Biochemist: The target is a DUF559 domain-containing protein, with this sequence: MSTRARTWLDLARRLPLHDLVCVADQLIRIPRLNLEGRDTPFATAEGLRSMVERHKNRQGVVRAREALDLMRVGADSAPETLLRLAMLDANLPEPQLQVMLRADDPFSPSADLGFKSRRLAIQYDGGHHLEEEQIHSDRRRDKAFRAAGWTVLVFGKEDLADNFGNAVLQIKRALRTAWMDPSVASGFAKNAT

The starting minibinder is: MSDSFDPSDFFIDRLEKAAEKLRKSKDDDEDSELYERLSTLIRHFRGDAEDAAESERIWNALQ

A model of the two together, with the target as the first chain:
Amino acid sequence: MSTRARTWLDLARRLPLHDLVCVADQLIRIPRLNLEGRDTPFATAEGLRSMVERHKNRQGVVRAREALDLMRVGADSAPETLLRLAMLDANLPEPQLQVMLRADDPFSPSADLGFKSRRLAIQYDGGHHLEEEQIHSDRRRDKAFRAAGWTVLVFGKEDLADNFGNAVLQIKRALRTAWMDPSVASGFAKNAT
Amino acid sequence: MSDSFDPSDFFIDRLEKAAEKLRKSKDDDEDSELYERLSTLIRHFRGDAEDAAESERIWNALQ
Repeated sequence: MSTRARTWLDLARRLPLHDLVCVADQLIRIPRLNLEGRDTPFATAEGLRSMVERHKNRQGVVRAREALDLMRVGADSAPETLLRLAMLDANLPEPQLQVMLRADDPFSPSADLGFKSRRLAIQYDGGHHLEEEQIHSDRRRDKAFRAAGWTVLVFGKEDLADNFGNAVLQIKRALRTAWMDPSVASGFAKNAT
Repeated sequence: MSDSFDPSDFFIDRLEKAAEKLRKSKDDDEDSELYERLSTLIRHFRGDAEDAAESERIWNALQ
């Protein structure tokens, strides 16, 4: 039984739902192979679920269950979680996490959030890449997506400060005009106004 | 407005503020124990933030 899972549950009555989800997402995050100082997550999704089930009478357990439904493996940072949750609160489709441009390539560029079926990539960039190589690599990544016909939206700290209010509007607009898989587009286009 | 804002620092700062509220809760032994456990968790996440910055640089160099 993980002390970290118990700590998370005990925070449920103290944190707003979205912050509780951010903690859950960071606990269950899978570290990158051979690139980080640890190789296992701090907790597992199953471990968090088990902890909640074993403490049905705990204060905050309803919020904890809501967070269990909202947590996802694949958020590398809290802003990515908060952007996803802002989209869900606005009734937008749930995005995929860590969307690979080329699924068969382990070195493929990836987007933090996105919709492969719509070729829409969504990046969170906090804006403080002090190293030239990182800035150059971010531009190369986004260029690769655009060259492959994807729409790329980039949001930053100003959007986080606005609780992603404008970001959600831009994503909504992009989803109305984004590329659509021909198989889905033929069915969807028959019903569009 | 600071141009050095780090997304990982934002999250850790929010958790530290929650920990401060627990520390100031003088009348609840459970909050005191939770403060200590949250402080340990924050230390783990701070280590991740440091590792993530280095890992991203290494990953991008491999492209």

Structural biologist: Every structure and effect we discuss is a prediction, with no binding measurements behind it.

Biochemist: The first step changes the binder with Asp3Gln and Leu41Val. Loop residue Asp3 grazes target Lys157, and Leu41, in helix 2, rests on target Leu27. Does the variant retain less affinity than our template, the starting design?

Structural biologist: Yes, far less is predicted. Gln3 finds no steady partner, and Val41 only brushes target Val23. The binder shifts, pulling its Phe5 off target Lys157 and its Pro7 off target Pro79 and Tyr124. Valine may be too short to reach Leu27, though either change could be responsible.

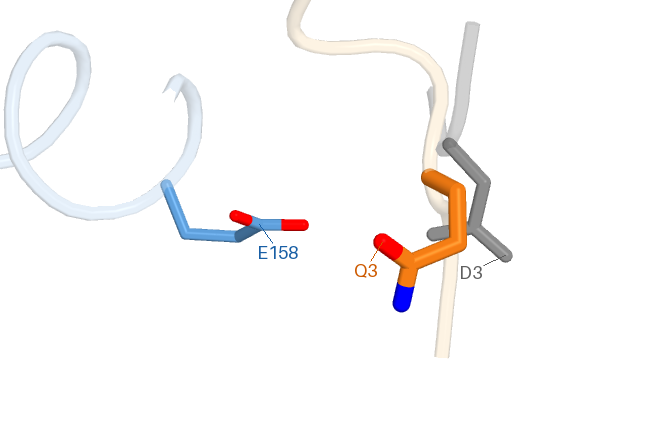
Asp3Gln near target Glu158, with the old binder laid onto the new pose; in close-ups, old side chains are gray, new ones orange and target residues blue. Dashes in these pictures mark polar contacts in a single prediction; the text goes by what most predictions agree on, which may be fewer bonds.

Biochemist: Suppose Pro7Glu and Leu41Arg are introduced. Pro7 lies in a loop against target Pro79, Tyr124 and Gly126, and Leu41 still meets target Leu27. What happens to binding?

Structural biologist: It would probably weaken sharply, and the variant cannot be placed reliably. Both changes put charge where nonpolar side chains made contact, which may be costly.

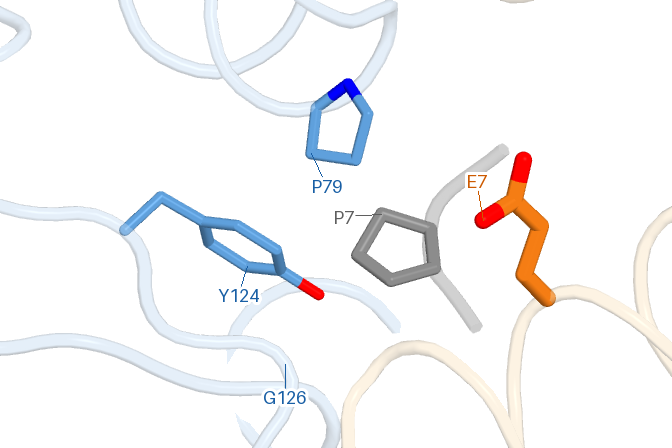
Pro7Glu, overlaid on the earlier pose, with target Pro79, Tyr124 and Gly126.

Biochemist: Characterise the effect of Leu34Asn with Glu56Gln, both in helix 2. Leu34 sits against target Asp10 and Leu11, while Glu56 skims target Arg32 and Gln134.

Structural biologist: Strongly unfavourable: predicted binding suffers, and no trustworthy pose emerges. I suspect Leu34Asn, since a small polar amide covers a leucine poorly and is less inclined to form a helix.

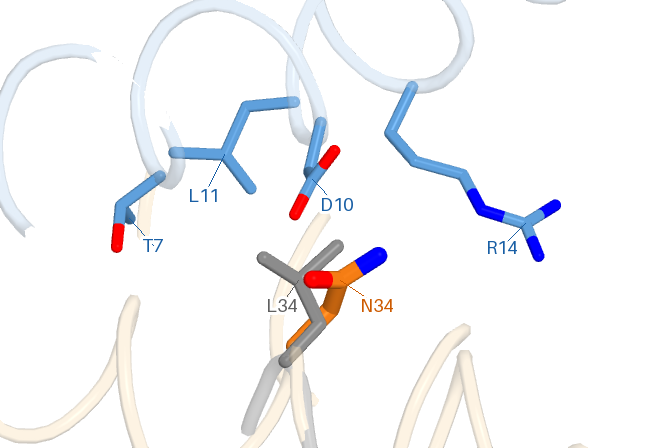
Leu34Asn with target Thr7, Asp10, Leu11 and Arg14.

Biochemist: Next are Phe5Glu and Arg14Glu. The binder's loop residue Phe5 leans on target Lys157, and its Arg14, in helix 1, forms a salt bridge with target Asp19. The binding consequence?

Structural biologist: Decline, predicted to be steep. The model settles on no convincing arrangement. Glu14 would face a like charge at Asp19, and Glu5 gives up an aromatic surface, so both are plausible causes.

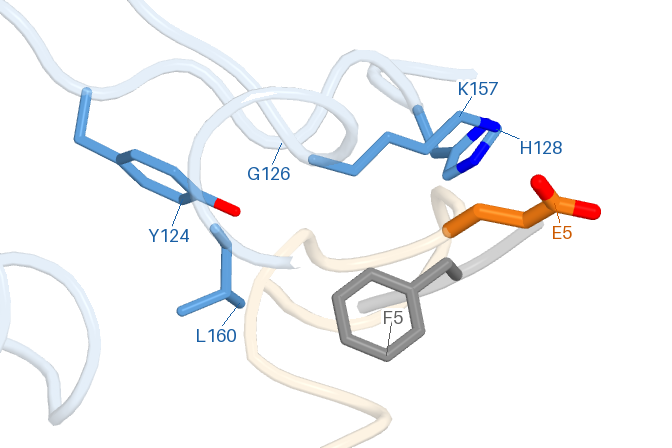
Phe5Glu, overlaid on the earlier pose, with target Tyr124, Lys157 and Leu160.

Biochemist: Take Phe5Ile, at that same Lys157 contact, with Asp31Tyr. Asp31, in helix 2, forms salt bridges with target Arg13 and Arg14. Is binding lost?

Structural biologist: Yes, it is expected to fall heavily, and the pose is uncertain. Isoleucine keeps position 5 hydrophobic, but tyrosine cannot offset the arginines' charge. That points toward Asp31, although the ring of Phe5 may matter too.

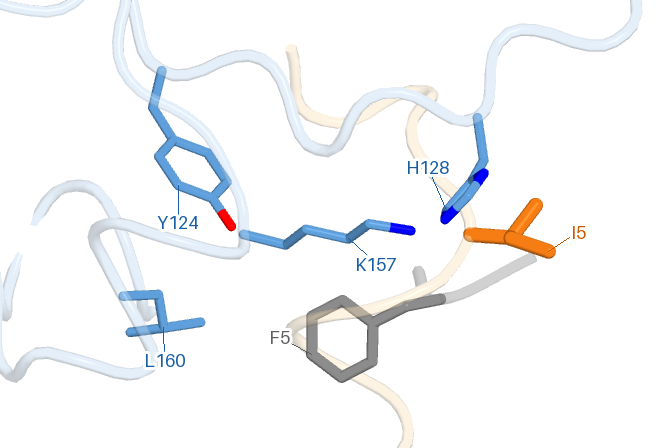
Phe5Ile, overlaid on the earlier pose, with target Tyr124, His128, Lys157 and Leu160.

Biochemist: Now Asp28Glu and Asp48Tyr. Loop residue Asp28 has no lasting target contact. Asp48, in helix 2, pairs with target Arg29 and Arg38, touches target Phe42 and lies near the like charge of target Glu36. Does this variant retain less affinity?

Structural biologist: Yes, much less in the prediction, so the starting design is still the template. Glu28 stays unengaged. Tyr48 lies against both arginines and hydrogen-bonds to Arg29, but that apparently cannot replace the salt bridges.

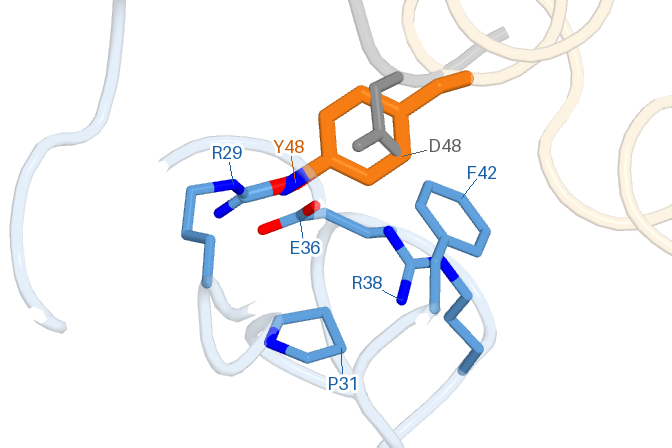
Asp48Tyr with target Arg29, Glu36, Arg38 and Phe42.

Biochemist: Suppose we introduce Pro7Asn and Ala52Arg. Pro7 touches target Pro79, Tyr124 and Gly126, while Ala52, in helix 2, has no steady partner. What happens?

Structural biologist: Binding would likely improve, and this becomes the template. Asn7 keeps only Tyr124. Arg52 reaches target Arg29 and Asp76, hydrogen-bonding to the Asp76 backbone and to target Gln26. That added reach may outweigh the like charge of Arg29 and the lost contacts of binder Phe5 with target Lys157 and binder Ser55 with the target Leu35 backbone. Neither change is tested alone, however.

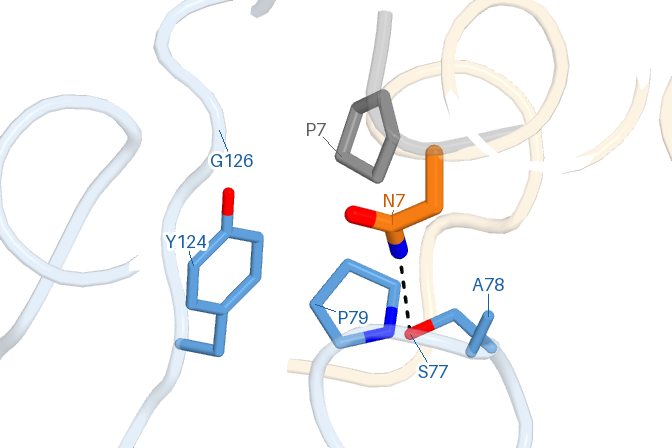
Pro7Asn with target Pro79, Tyr124 and Gly126.

Biochemist: On that template, characterise Asn7Tyr with Phe45His. Asn7 touches target Tyr124, and Phe45, in helix 2, nestles among target Val23, Gln26, Leu27 and Phe42.

Structural biologist: Very unfavourable for modelled binding, with no dependable pose. Histidine is smaller and more polar than phenylalanine, probably a poor match for that largely hydrophobic patch. Tyrosine might also crowd position 7.

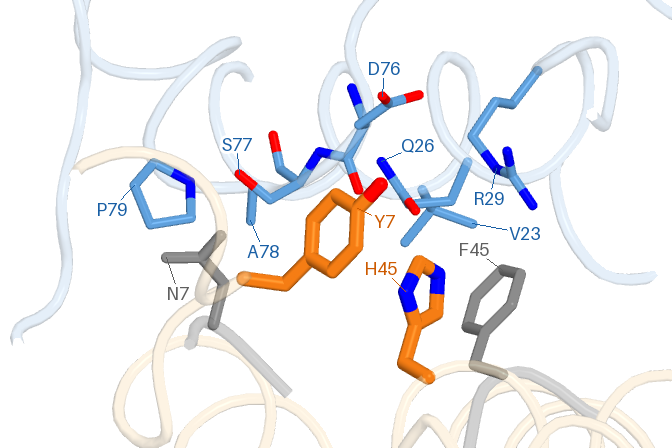
Asn7Tyr and Phe45His, overlaid on the earlier pose, with target Val23, Gln26, Ala78 and Pro79.

Biochemist: Then Phe11Gly and Leu34Pro. Phe11, in helix 1, covers target Cys22, Val23 and Ala78, and Leu34 meets target Asp10 and Leu11. One word?

Structural biologist: Decline, and a large one as computed. Gly11 only grazes target Ala78 and Pro79, and Pro34 hardly reaches target Leu11 and Arg14. The binder slides into new contacts, including its Ser8 with target Lys157, but its Phe10 leaves target Leu82 and Leu160, and its Asn7 leaves target Tyr124. Both changes remove hydrophobic bulk and tend to destabilise helices, which could explain it.

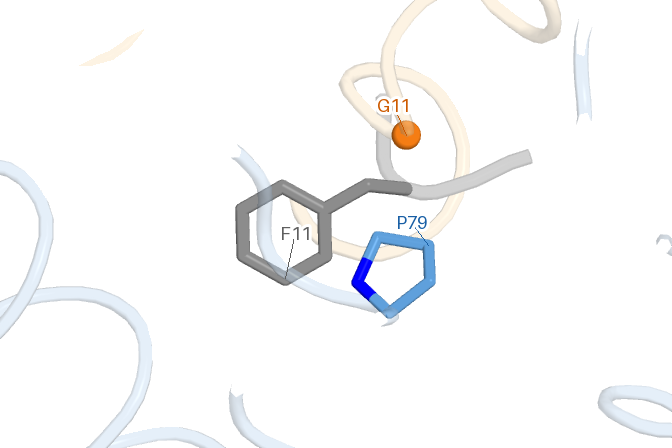
Phe11Gly near target Pro79, with the old binder laid onto the new pose.

Biochemist: Consider Ser55Gly and Glu56Gln in helix 2. In the template, Ser55 rests on target Leu35 and Glu56 forms a salt bridge with target Arg32. Is binding lost?

Structural biologist: No, a gain is predicted, and both changes join the template. Gly55 barely meets Leu35, but binder Ile58 and Trp59 now settle against it. Gln56 trades the salt bridge for contact with target Gln134, and binder Asn60 stops packing against target Ser137. Perhaps removing the serine lets larger hydrophobic side chains approach Leu35, though the credit belongs to the pair. Since Gln56 is tolerated here, Leu34Asn looks the likelier cause of the earlier drop.

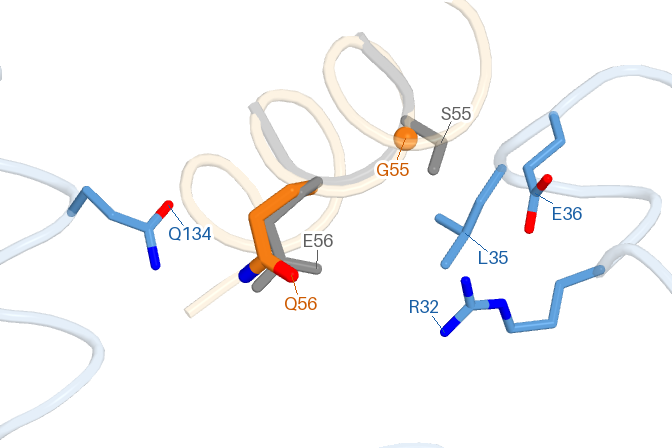
Ser55Gly and Glu56Gln with target Arg32, Leu35, Glu36 and Gln134.

Biochemist: Met1Pro and Lys26Ala alter loop residues with no steady target contacts. Does that variant retain less affinity than the new template?

Structural biologist: No, it is predicted to retain about the same, so the template stays. Neither new residue engages the target, which fits. Binder Glu30 loses its salt bridge with target Arg13, at no evident cost.

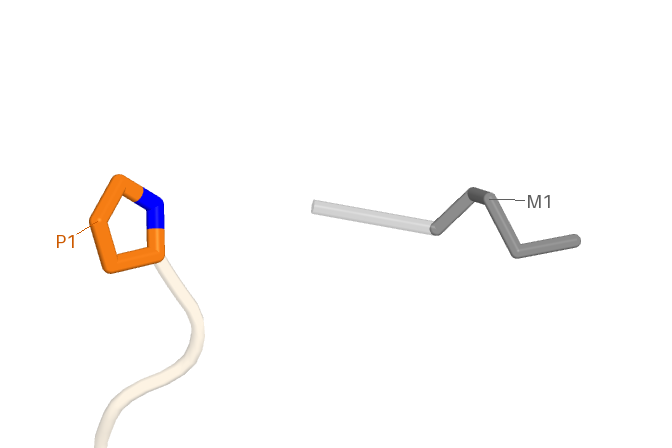
Met1Pro, with the old binder laid onto the new pose and no target residue close enough to draw.

Biochemist: Suppose Asp3Arg and Ala18His go in. Asp3 now has no regular partner, and Ala18, in helix 1, just brushes target Leu15. What happens?

Structural biologist: Probably little change, and neither is kept. Arg3 forms a salt bridge with target Asp112, hydrogen-bonds to the target Tyr124 backbone and touches target Asp125. His18 lies on Leu15 and hydrogen-bonds to target Asp19. These gains may be offset, since Arg3 nears the like charge of target Arg141 and binder Glu30 lets go of target Arg58.

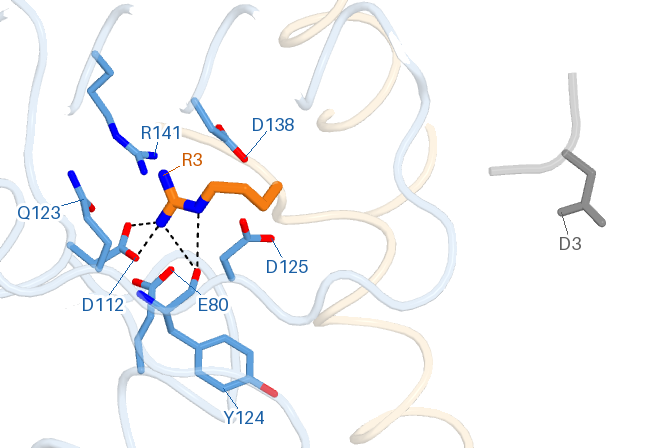
Asp3Arg with target Asp112, Tyr124, Asp125 and Arg141, the old binder laid onto the new pose.

Biochemist: Characterise Asp6Asn with Leu34Phe. Loop residue Asp6 touches target Gly127, and Leu34 remains against target Asp10 and Leu11.

Structural biologist: Markedly unfavourable in the prediction, with no credible placement. Asparagine, proline and phenylalanine at 34 all accompany large losses, suggesting that leucine's size and shape matter as well as its hydrophobicity. Each comes with a second change, though, here the loss of charge at position 6.

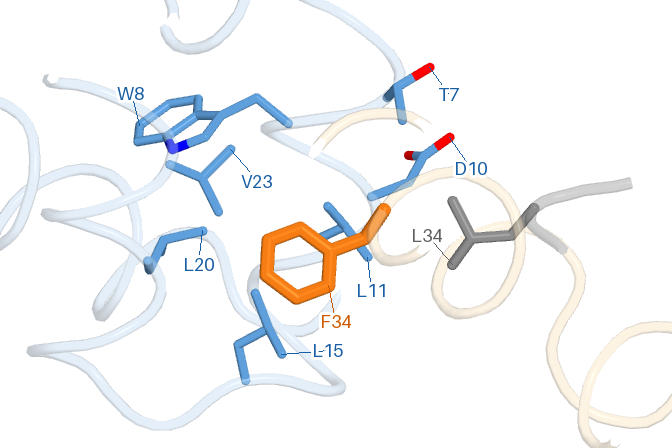
Leu34Phe, overlaid on the earlier pose, with target Thr7, Asp10, Leu11 and Leu15.

Biochemist: Now Asp3Arg, at that unengaged loop position, comes with Phe10Trp. Phe10, in helix 1, contacts target Ala78, Pro79, Leu82 and Leu160. In a word?

Structural biologist: None, or close to it, by prediction, so the template holds. Trp10 keeps those contacts except Pro79, suggesting room for a larger ring but no reward. Arg3 merely grazes target His129 this time, so its earlier salt bridge looks unreliable.

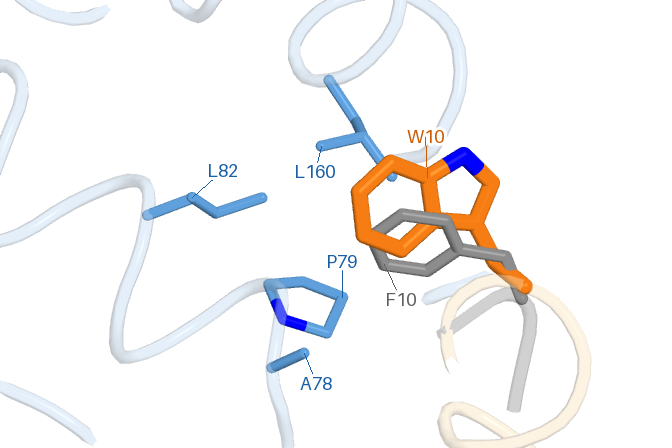
Phe10Trp with target Ala78, Pro79, Leu82 and Leu160.

Biochemist: Pair Phe10Trp, on that same patch, with Met1Pro, where methionine has no steady partner. Is binding lost?

Structural biologist: No, it is expected to be roughly preserved, and the template is unchanged. Pro1 stays free, and Trp10 again meets target Ala78, Leu82 and Leu160. Binder Asn7 picks up target Pro79, while binder Arg14 no longer packs against target Asp19. Either aromatic ring seems to serve.

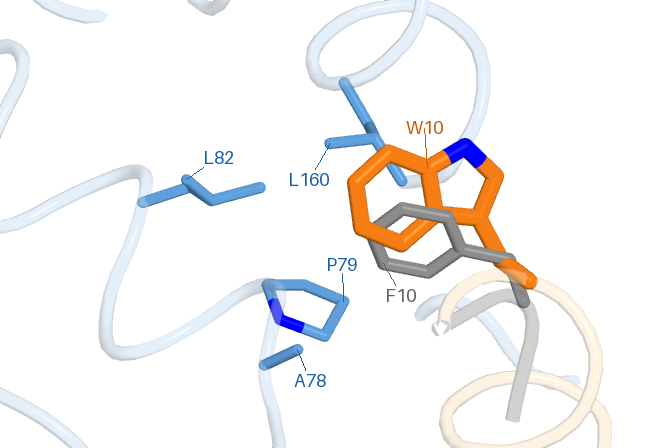
Phe10Trp, from the variant with Met1Pro, beside target Ala78, Pro79, Leu82 and Leu160.

Biochemist: Which design is best overall?

Structural biologist: The template carrying Pro7Asn, Ala52Arg, Ser55Gly and Glu56Gln. It is predicted to bind far better than the start, with a confidently modelled interface. Its sequence is: MSDSFDNSDFFIDRLEKAAEKLRKSKDDDEDSELYERLSTLIRHFRGDAEDRAEGQRIWNALQ

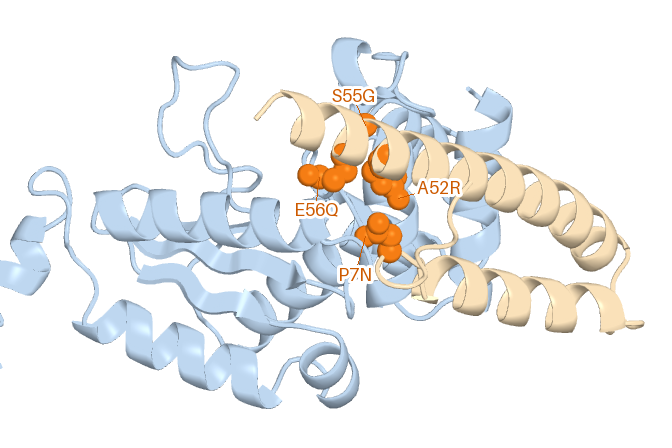
The final complex, with the target pale blue, the binder pale orange and side chains that differ from the start as orange spheres.

Biochemist: What does this target want from a binder?

Structural biologist: The predictions favour a hydrophobic core, though paired changes make individual roles inferences. That means phenylalanine or tryptophan at binder position 10 against target Leu82 and Leu160, Phe11 and Phe45 around target Val23, Leu34 on target Leu11, and leucine retained at 41.

Around it, they favour complementary charges: binder Arg14 facing target Asp19, binder Asp31 facing target Arg13 and Arg14, and binder Asp48 facing target Arg29 and Arg38. They also favour Asn7 together with a long Arg52 reaching the target Asp76 backbone, and Gly55 together with Gln56, where binder Ile58 and Trp59 cover target Leu35.

They weigh against shrinking the core side chains, making them polar, replacing Leu34, or neutralising or reversing those charges. Changes at binder positions 1, 3, 18 and 26 offer no predicted gain.